Design review: a nanobody against a bacterial NIPSNAP domain-containing protein

The target is a NIPSNAP domain-containing protein from bacteria; the sequence used may be one domain of it.

Target sequence: MDVQFGKLGAALEIIKEWGAEKKKSSGFAKSTGGVVYTGYIGVSAAHIVDEYVFNSLDEFEKALADMAQPQFKPFAERMAQVIIPGTQKWQIFKIIG

The binder is a nanobody of 126 residues, numbered sequentially along the chain.

Starting binder sequence: QVQLVESGGGLVQAGGSLRLSCAASGRTLFIGLMGWFRQAQGKEREFVATIEWFFGQKYYTNSVKGRFTISRDDATNTVYLQMNSLKPEDTAIYYCAAKLLGDYRDYRSASAYDYWGQGTQVTVSS

In silico complex, binder last:
Amino acid sequence: MDVQFGKLGAALEIIKEWGAEKKKSSGFAKSTGGVVYTGYIGVSAAHIVDEYVFNSLDEFEKALADMAQPQFKPFAERMAQVIIPGTQKWQIFKIIG
Amino acid sequence: QVQLVESGGGLVQAGGSLRLSCAASGRTLFIGLMGWFRQAQGKEREFVATIEWFFGQKYYTNSVKGRFTISRDDATNTVYLQMNSLKPEDTAIYYCAAKLLGDYRDYRSASAYDYWGQGTQVTVSS
């Protein structure tokens, strides 16, 4: 996802706080979670990747369902204010080796 | 699979209001976008509004901004389209559409959406 001009610091703060709540009170606690990247070379510095690894699709699905809980809604609303619309992208990979 | 069921269409006088509902059922946990398209007689299906499921961002076509409001109820997997200040040019079949998690770049394009409802007719008389 890409953040609005001048909003990168705010977006990273929200992701940090949201990540802590995810690990505390959801199925994301079962993940190898919360690795956050920004662009460095060949990728915009305003581009953010939030990466998690799960042991199964079922665990990922459960963790997504937990995001509907009310403690997560304020984080999603705050992120919505800083993301460039239409830049959200989801990529789900299967680890082979 | 995901099933989408629209309701709330009908006949209304210009300047009036309607609220459309779309309930999603089935394998809904991977829905990323859910929203509305419309198709007037003899025209292509056009984007009206969509809501991004995770962040709650709302997107509208320019001709409905300020008049239409998209909203959702997470508990029932339902989206609503509140249509105010209706005009005769809003007359169309309104379709609910859902997109699975993925690349949202093409959210205005009907071809980007994976599941569709049957449609509900909205007729605005002058």
């Amino acid at each position: 996802m890409d953040v609005q001009f001048g909003k990168l610091g705010a977006a990273l703060e929200i992701i940090k706080e949201w990540g802590a709540e995810k690990k505390k009170s959801s199925g994301f606690a079962k993940s190898t979670g919360g690795v956050v990247y920004t662009g460095y070379i060949g990728v915009s510095a305003a581009h953010i990747v939030d990466e998690y690894v799960f042991n199964s699709l079922d665990e990922f699905e459960k963790a997504l369902a937990d995001m509907a809980q009310p403690q997560f809604k304020p984080f999603a609303e705050r992120m919505a204010q800083v993301i460039i619309p239409g830049t959200q992208k989801w990529q789900i990979f299967k680890i082979i080796g | 699979q995901v099933q989408l069921v629209e309701s709330g269409g009908g006949l209304v006088q210009a300047g009036g209001s309607l609220r459309l509902s779309c309930a999603a059922s089935g394998r809904t946990l991977f829905i990323g976008l859910m929203g509305w398209f419309r198709q007037a007689q003899g025209k292509e299906r056009e984007f009206v509004a969509t809501i991004e499921w995770f962040f709650g961002q709302k997107y509208y076509t320019n001709s409905v901004k300020g008049r239409f409001t998209i909203s959702r109820d997470d508990a029932t997997n339902t989206v609503y389209l509140q249509m105010n200040s209706l005009k005769p040019e809003d007359t169309a079949i309104y379709y609910c559409a859902a997109k699975l998690l993925g690349d949202y770049r093409d959210y205005r394009s009907a071809s980007a959406y994976d599941y569709w409802g049957q449609g509900t007719q909205v007729t605005v008389s002058s």

The site on the target combines a helical face, including W18, L57, D58, F60, E61, L64, A65, M67, A76, M79 and A80, with a loop running from I83 through P85, G86, Q88, K89 and W90 to I92. It is largely greasy, with acidic D58 and E61 at one side and basic K89 in the loop. In the starting model, the binder's CDR1 (L29, F30) lies against the helix around E61, CDR2 (F54, F55, Q57, Y59) covers the middle, and CDR3 (L101 to Y107) follows the loop. Structures and outcomes alike are computed from modelled interfaces, not measured, so every verdict below is a prediction.

Variant 1: F55N and Q57N, both in CDR2. Together they are predicted to impair binding by a large margin. In the parent sequence, F55 sits among the target's W18, A76, M79, I83 and Q88, while Q57 hydrogen-bonds to Q88 and the backbone of A80. The model finds no reliable placement for the variant, so its new contacts cannot be read. A likely reason is that a small polar N55 suits this greasy pocket poorly, though the pair cannot be separated.

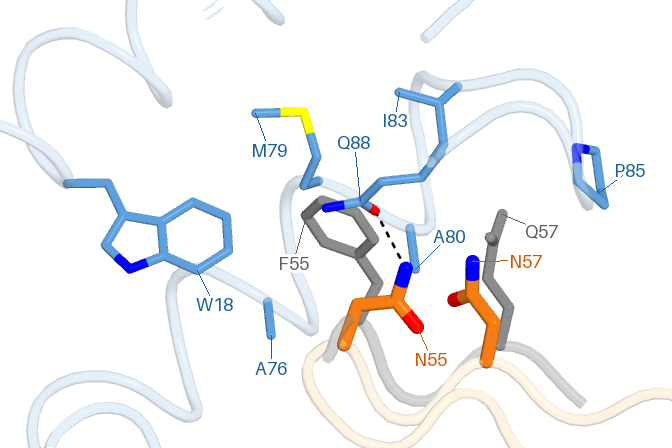
Close-up of F55N and Q57N, old side chains gray and new ones orange, with target residues including W18, M79, A80 and Q88 in blue. These views use one predicted model apiece and draw its polar contacts as dashes; the discussion ignores those that don't recur across predictions.

Variant 2: D103E and Y104R, neighbours in CDR3. The predicted effect is strongly negative. Before the edits, D103 lies against the target's K89, and Y104 packs on Q88 and W90 while its backbone hydrogen-bonds to that of Q88. Again the complex is not modelled with confidence. Placing a positive R104 near K89 may be part of the trouble, but the two edits' shares are unknown.

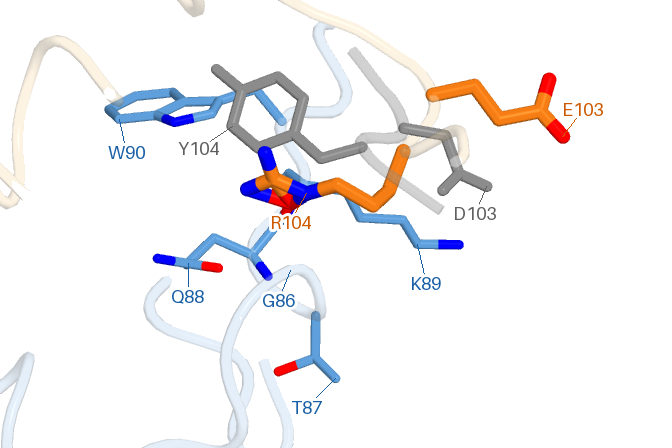
Close-up of D103E and Y104R, with target residues G86, T87, Q88, K89 and W90.

Variant 3: L101A, in CDR3. This edit is predicted to impair binding severely. L101 rests on the target's W90 in the parent sequence; with alanine, no dependable pose emerges. The probable cause is size: alanine offers much less greasy surface to the tryptophan.

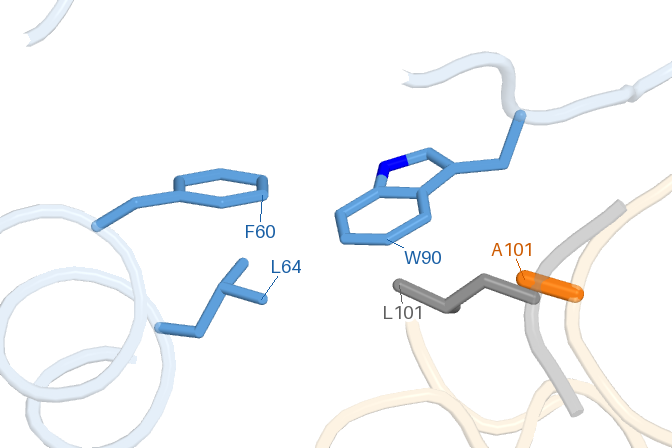
Close-up of L101A, with target residues F60, L64 and W90.

Variant 4: F55L, in CDR2. The predicted effect is positive, and L55 is carried forward into the parent sequence. Leucine keeps the contacts with W18, A76, M79 and Q88, adds A80 and gives up I83. Nearby, E52 gains a hydrogen bond to Q88, Y59 now touches G86, and Q57 loses its bond to Q88. Leucine plausibly works because it stays greasy while being smaller than phenylalanine.

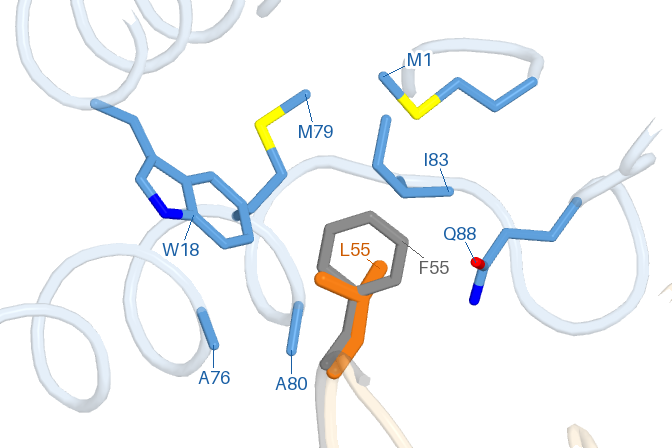
Close-up of F55L, with target residues including W18, A76, M79, A80 and Q88.

Variant 5: W53R, in CDR2. Predicted binding is essentially unchanged, and the parent sequence stays as it is. Neither W53 nor R53 holds a steady contact with the target, which fits the flat result. The one recorded gain lies elsewhere: a backbone-to-backbone hydrogen bond between the binder's R105 and the target's G86.

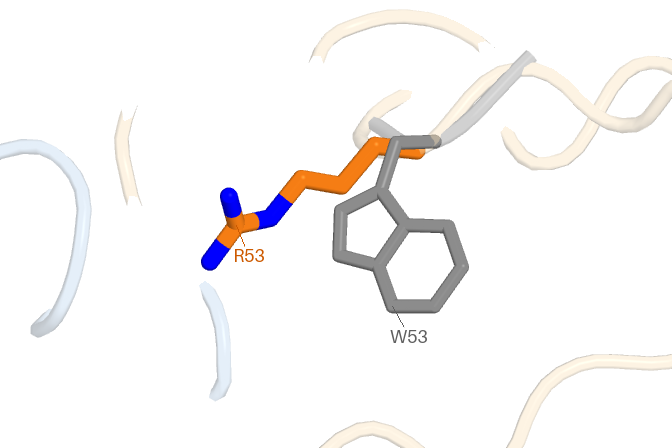
Close-up of W53R, where no target residue is close enough to be drawn.

Variant 6: Y104P, in CDR3. It is predicted to impair binding, and is not kept. Y104 packs on Q88 and W90 and pairs its backbone with Q88; P104 touches G86 and Q88 but loses W90 and the backbone bond. Q57 also loses its hydrogen bonds to the backbones of A80 and I83, although L55 picks up I83. Losing the aromatic ring beside W90 probably contributes.

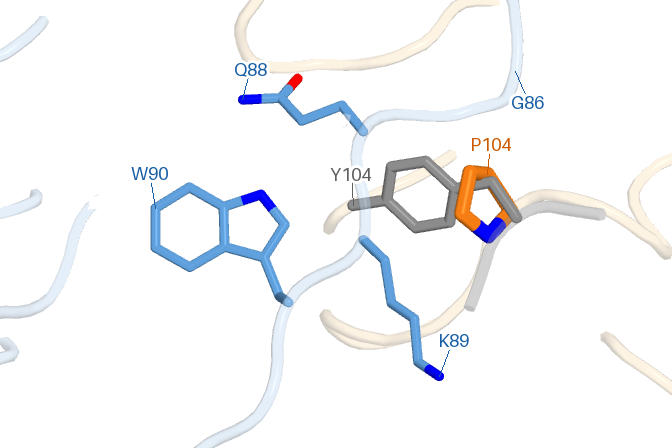
Close-up of Y104P, with target residues G86, Q88, K89 and W90.

Variant 7: L101A again, now on the parent sequence carrying L55. The predicted effect is strongly negative here too. In this background L101 reaches both W90 and I92 of the target, and the alanine version once more lacks a trustworthy pose. The same inference holds: the shorter side chain leaves too little greasy contact.

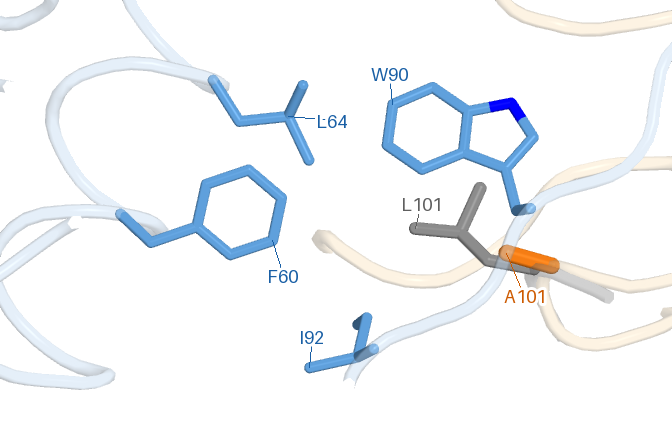
Close-up of L101A in the L55 background, with target residues F60, L64, W90 and I92.

Variant 8: R105P, in CDR3. It is predicted to impair binding heavily. The only contact listed for R105 in the parent sequence is an unfavourable one, its positive charge lying close to the target's K89. Removing that charge does not help here, and the variant's pose is too uncertain to interpret. Proline's rigid backbone may disturb the loop.

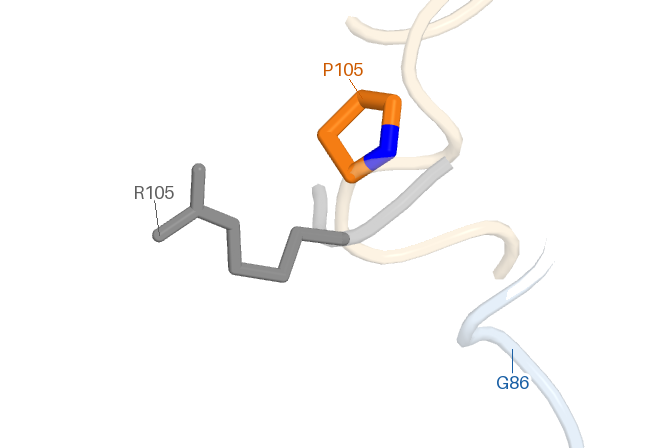
Close-up of R105P, with target residue G86.

Variant 9: D103V, in CDR3. The predicted effect is negative, so D103 remains. Valine still packs on the target's K89, but Y104 loses its backbone bond to Q88, and Q57 loses its bond to the backbone of I83. One plausible factor is charge: aspartate is negative beside a positive lysine, and valine is neutral.

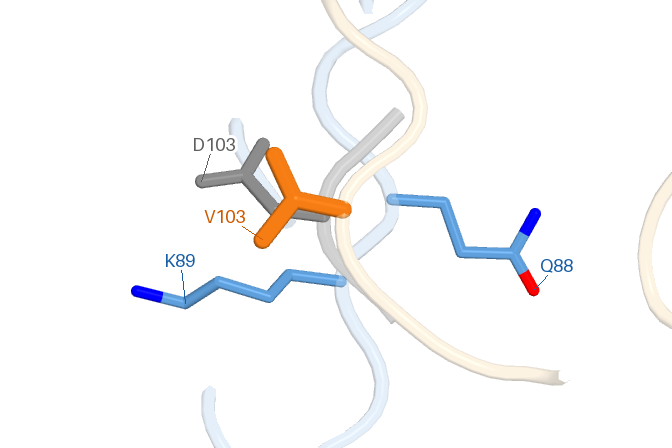
Close-up of D103V, with target residues Q88 and K89.

Variant 10: G102Q, in CDR3. Binding is predicted to be impaired by a wide margin. G102 makes a backbone-to-backbone hydrogen bond with the target's W90, and with glutamine the model no longer settles on a clear arrangement. Glycine has no side chain, so the added bulk may not be tolerated so close to the target.

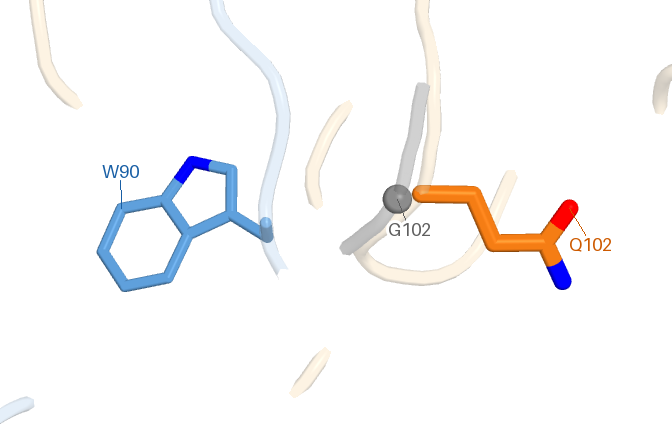
Close-up of G102Q, with target residue W90.

Variant 11: Y104L, in CDR3. This edit is predicted to impair binding. L104 keeps the backbone bond to Q88 but loses the side-chain packing on Q88 and W90. Around it, Q57 swaps its bonds to the backbones of A80 and I83 for one to Q88, E52 loses its bond to Q88, and L55 gains I83. Since leucine is greasy too, the missing aromatic ring is the likelier issue.

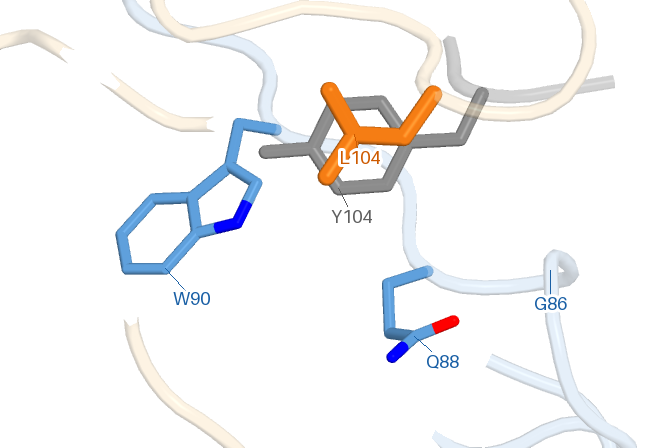
Close-up of Y104L, with target residues G86, Q88 and W90.

Variant 12: G102F, in CDR3. The predicted effect is negative and large. The starting point is the same backbone pairing between G102 and the target's W90, and the phenylalanine version yields no firm pose. As with glutamine, bulk at this position is the simplest explanation; being greasy does not rescue it.

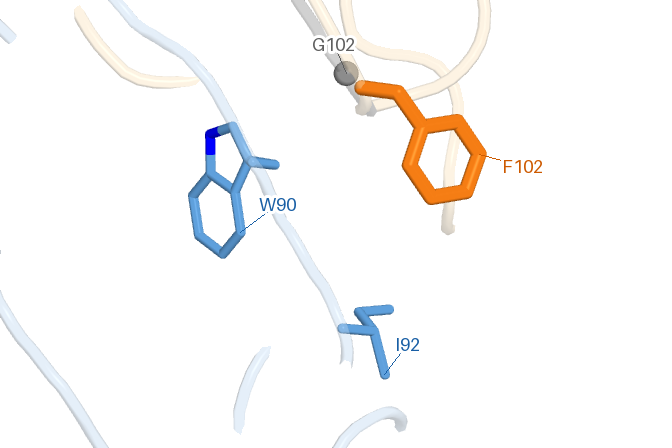
Close-up of G102F, with target residues W90 and I92.

Variant 13: L101V, in CDR3. It is predicted to impair binding, though less drastically than alanine at the same position. V101 still packs on the target's W90 but no longer on I92, which F30 now touches instead. Y104 also loses its backbone bond to Q88. Valine's smaller size fits the partial loss.

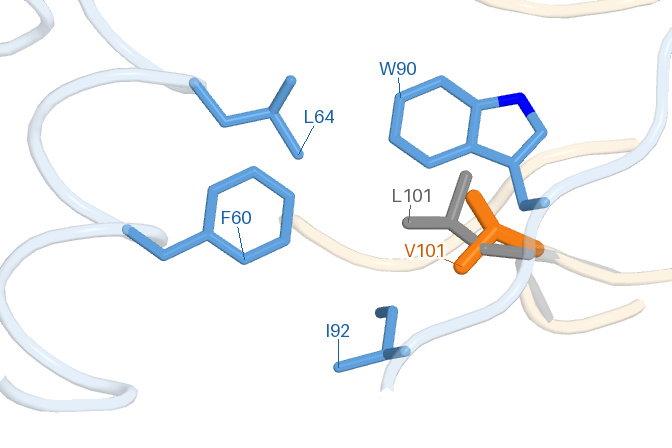
Close-up of L101V, with target residues F60, L64, W90 and I92.

Variant 14: L29N and M34R, both in CDR1. Together they are predicted to improve binding, and both enter the parent sequence. L29 packs on the target's A65; N29 keeps that contact, packs on E61 and hydrogen-bonds to it. M34 has no steady target contact, and neither does R34. Elsewhere R27 gains a salt bridge with D58 and packing on E61, and F54 reaches M67. A polar N29 plausibly suits acidic E61, but the credit cannot be divided between the edits.

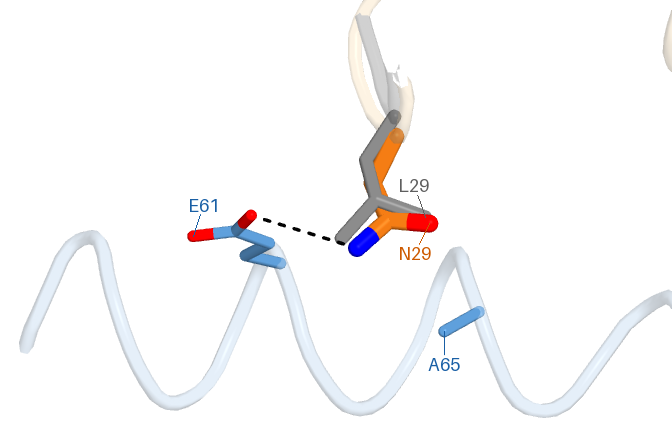
Close-up of L29N, with target residues E61 and A65.

Variant 15: R27N, in CDR1. The model sees no meaningful change, and R27 stays. Arginine forms salt bridges with the target's D58 and E61; asparagine keeps only a hydrogen bond to E61. N29 loses A65 and F54 loses M67, while Y107 gains G86. Losing salt bridges might be expected to cost more, and the contacts do not settle why it does not.

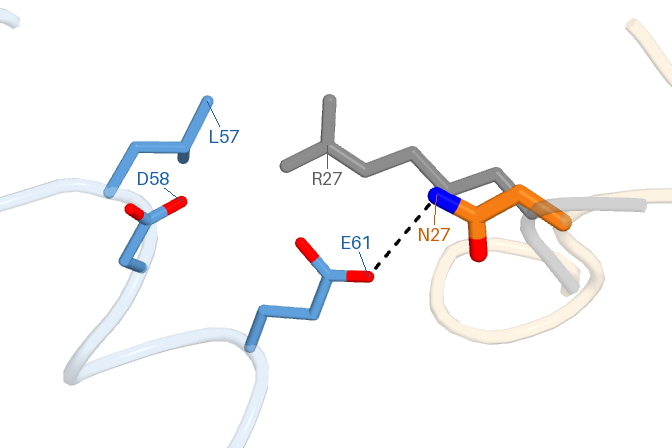
Close-up of R27N, with target residues L57, D58 and E61.

Variant 16: F30Y, in CDR1. The predicted effect is negative. F30 packs on L57, F60, E61 and L64; Y30 gains a hydrogen bond to E61 but loses L64. R27 also loses its salt bridge with D58 and its packing on E61, and N29 loses A65. The extra polar hydroxyl probably fits this mostly greasy patch less well.

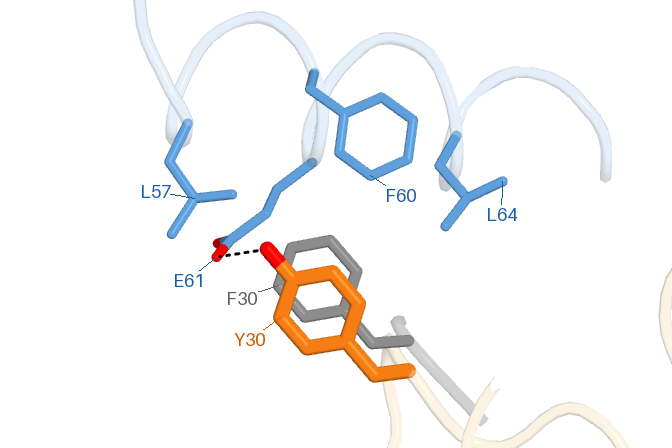
Close-up of F30Y, with target residues L57, F60, E61 and L64.

Variant 17: Y59M, in CDR2. It is predicted to improve binding, and M59 joins the parent sequence. Y59 packs on the target's P85 and hydrogen-bonds to the backbone of G86; M59 keeps P85 and gives up that bond. L55 gains A80 and I83, Q57 gains P85, and N29 loses A65. A greasy methionine may simply suit P85 well enough to offset the lost bond.

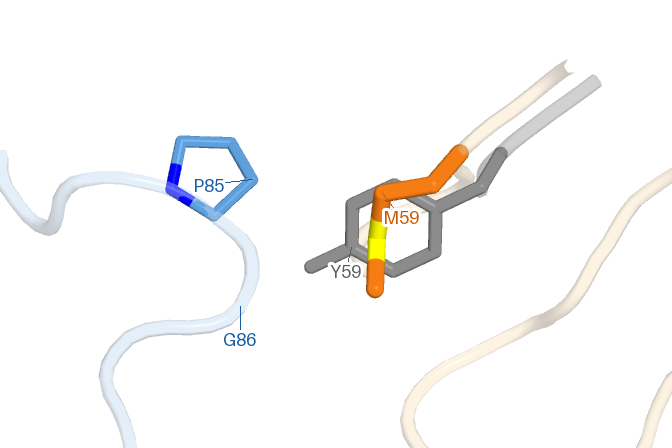
Close-up of Y59M, with target residues P85 and G86.

Variant 18: R105V, in CDR3. Predicted binding stays about level, so R105 is retained. Arginine pairs its backbone with that of G86 while its charge sits near the target's K89; valine makes only slight contact with G86. Relief from the like charges may balance the lost bond.

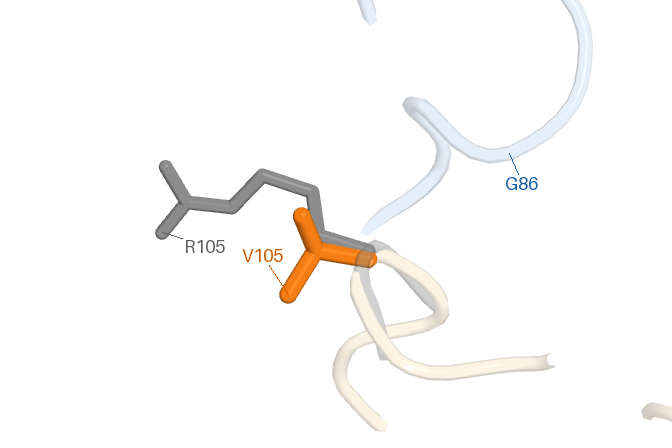
Close-up of R105V, with target residue G86.

The overall best is therefore the parent sequence after Y59M, carrying L29N, M34R, F55L and Y59M. It is predicted to bind far better than the starting design, with moderate confidence in the modelled interface.

Final binder sequence: QVQLVESGGGLVQAGGSLRLSCAASGRTNFIGLRGWFRQAQGKEREFVATIEWFLGQKMYTNSVKGRFTISRDDATNTVYLQMNSLKPEDTAIYYCAAKLLGDYRDYRSASAYDYWGQGTQVTVSS

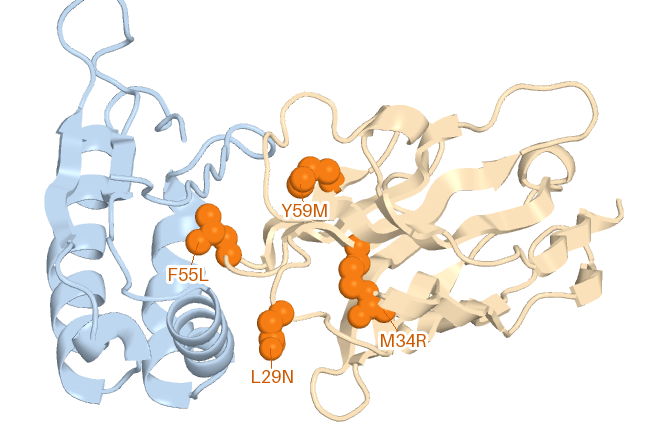
The whole final complex, target pale blue and binder pale orange, with side chains that differ from the start shown as orange spheres.

What this target wants, as far as the predictions show, is a greasy core with well-placed polar contacts at its edges. In CDR3, position 101 favors a full leucine against W90 and I92, with valine weaker and alanine much weaker. Position 102 favors glycine; both larger side chains tried there fare badly. Position 104 favors tyrosine, whose ring meets W90, and D103 is preferred over valine beside K89. Position 105 accepts arginine or valine, but proline is best avoided.

In CDR2, position 55 favors leucine over phenylalanine in the pocket around W18 and M79, and asparagine there looks risky, though it was tried only alongside Q57N. Methionine is favored at 59, against P85. In CDR1, F30 should stay purely greasy, while N29 beside E61 looks promising, with the caveat that it arrived together with M34R. Positions 27 and 53 appear tolerant of the single changes tried, so they offer room for other needs.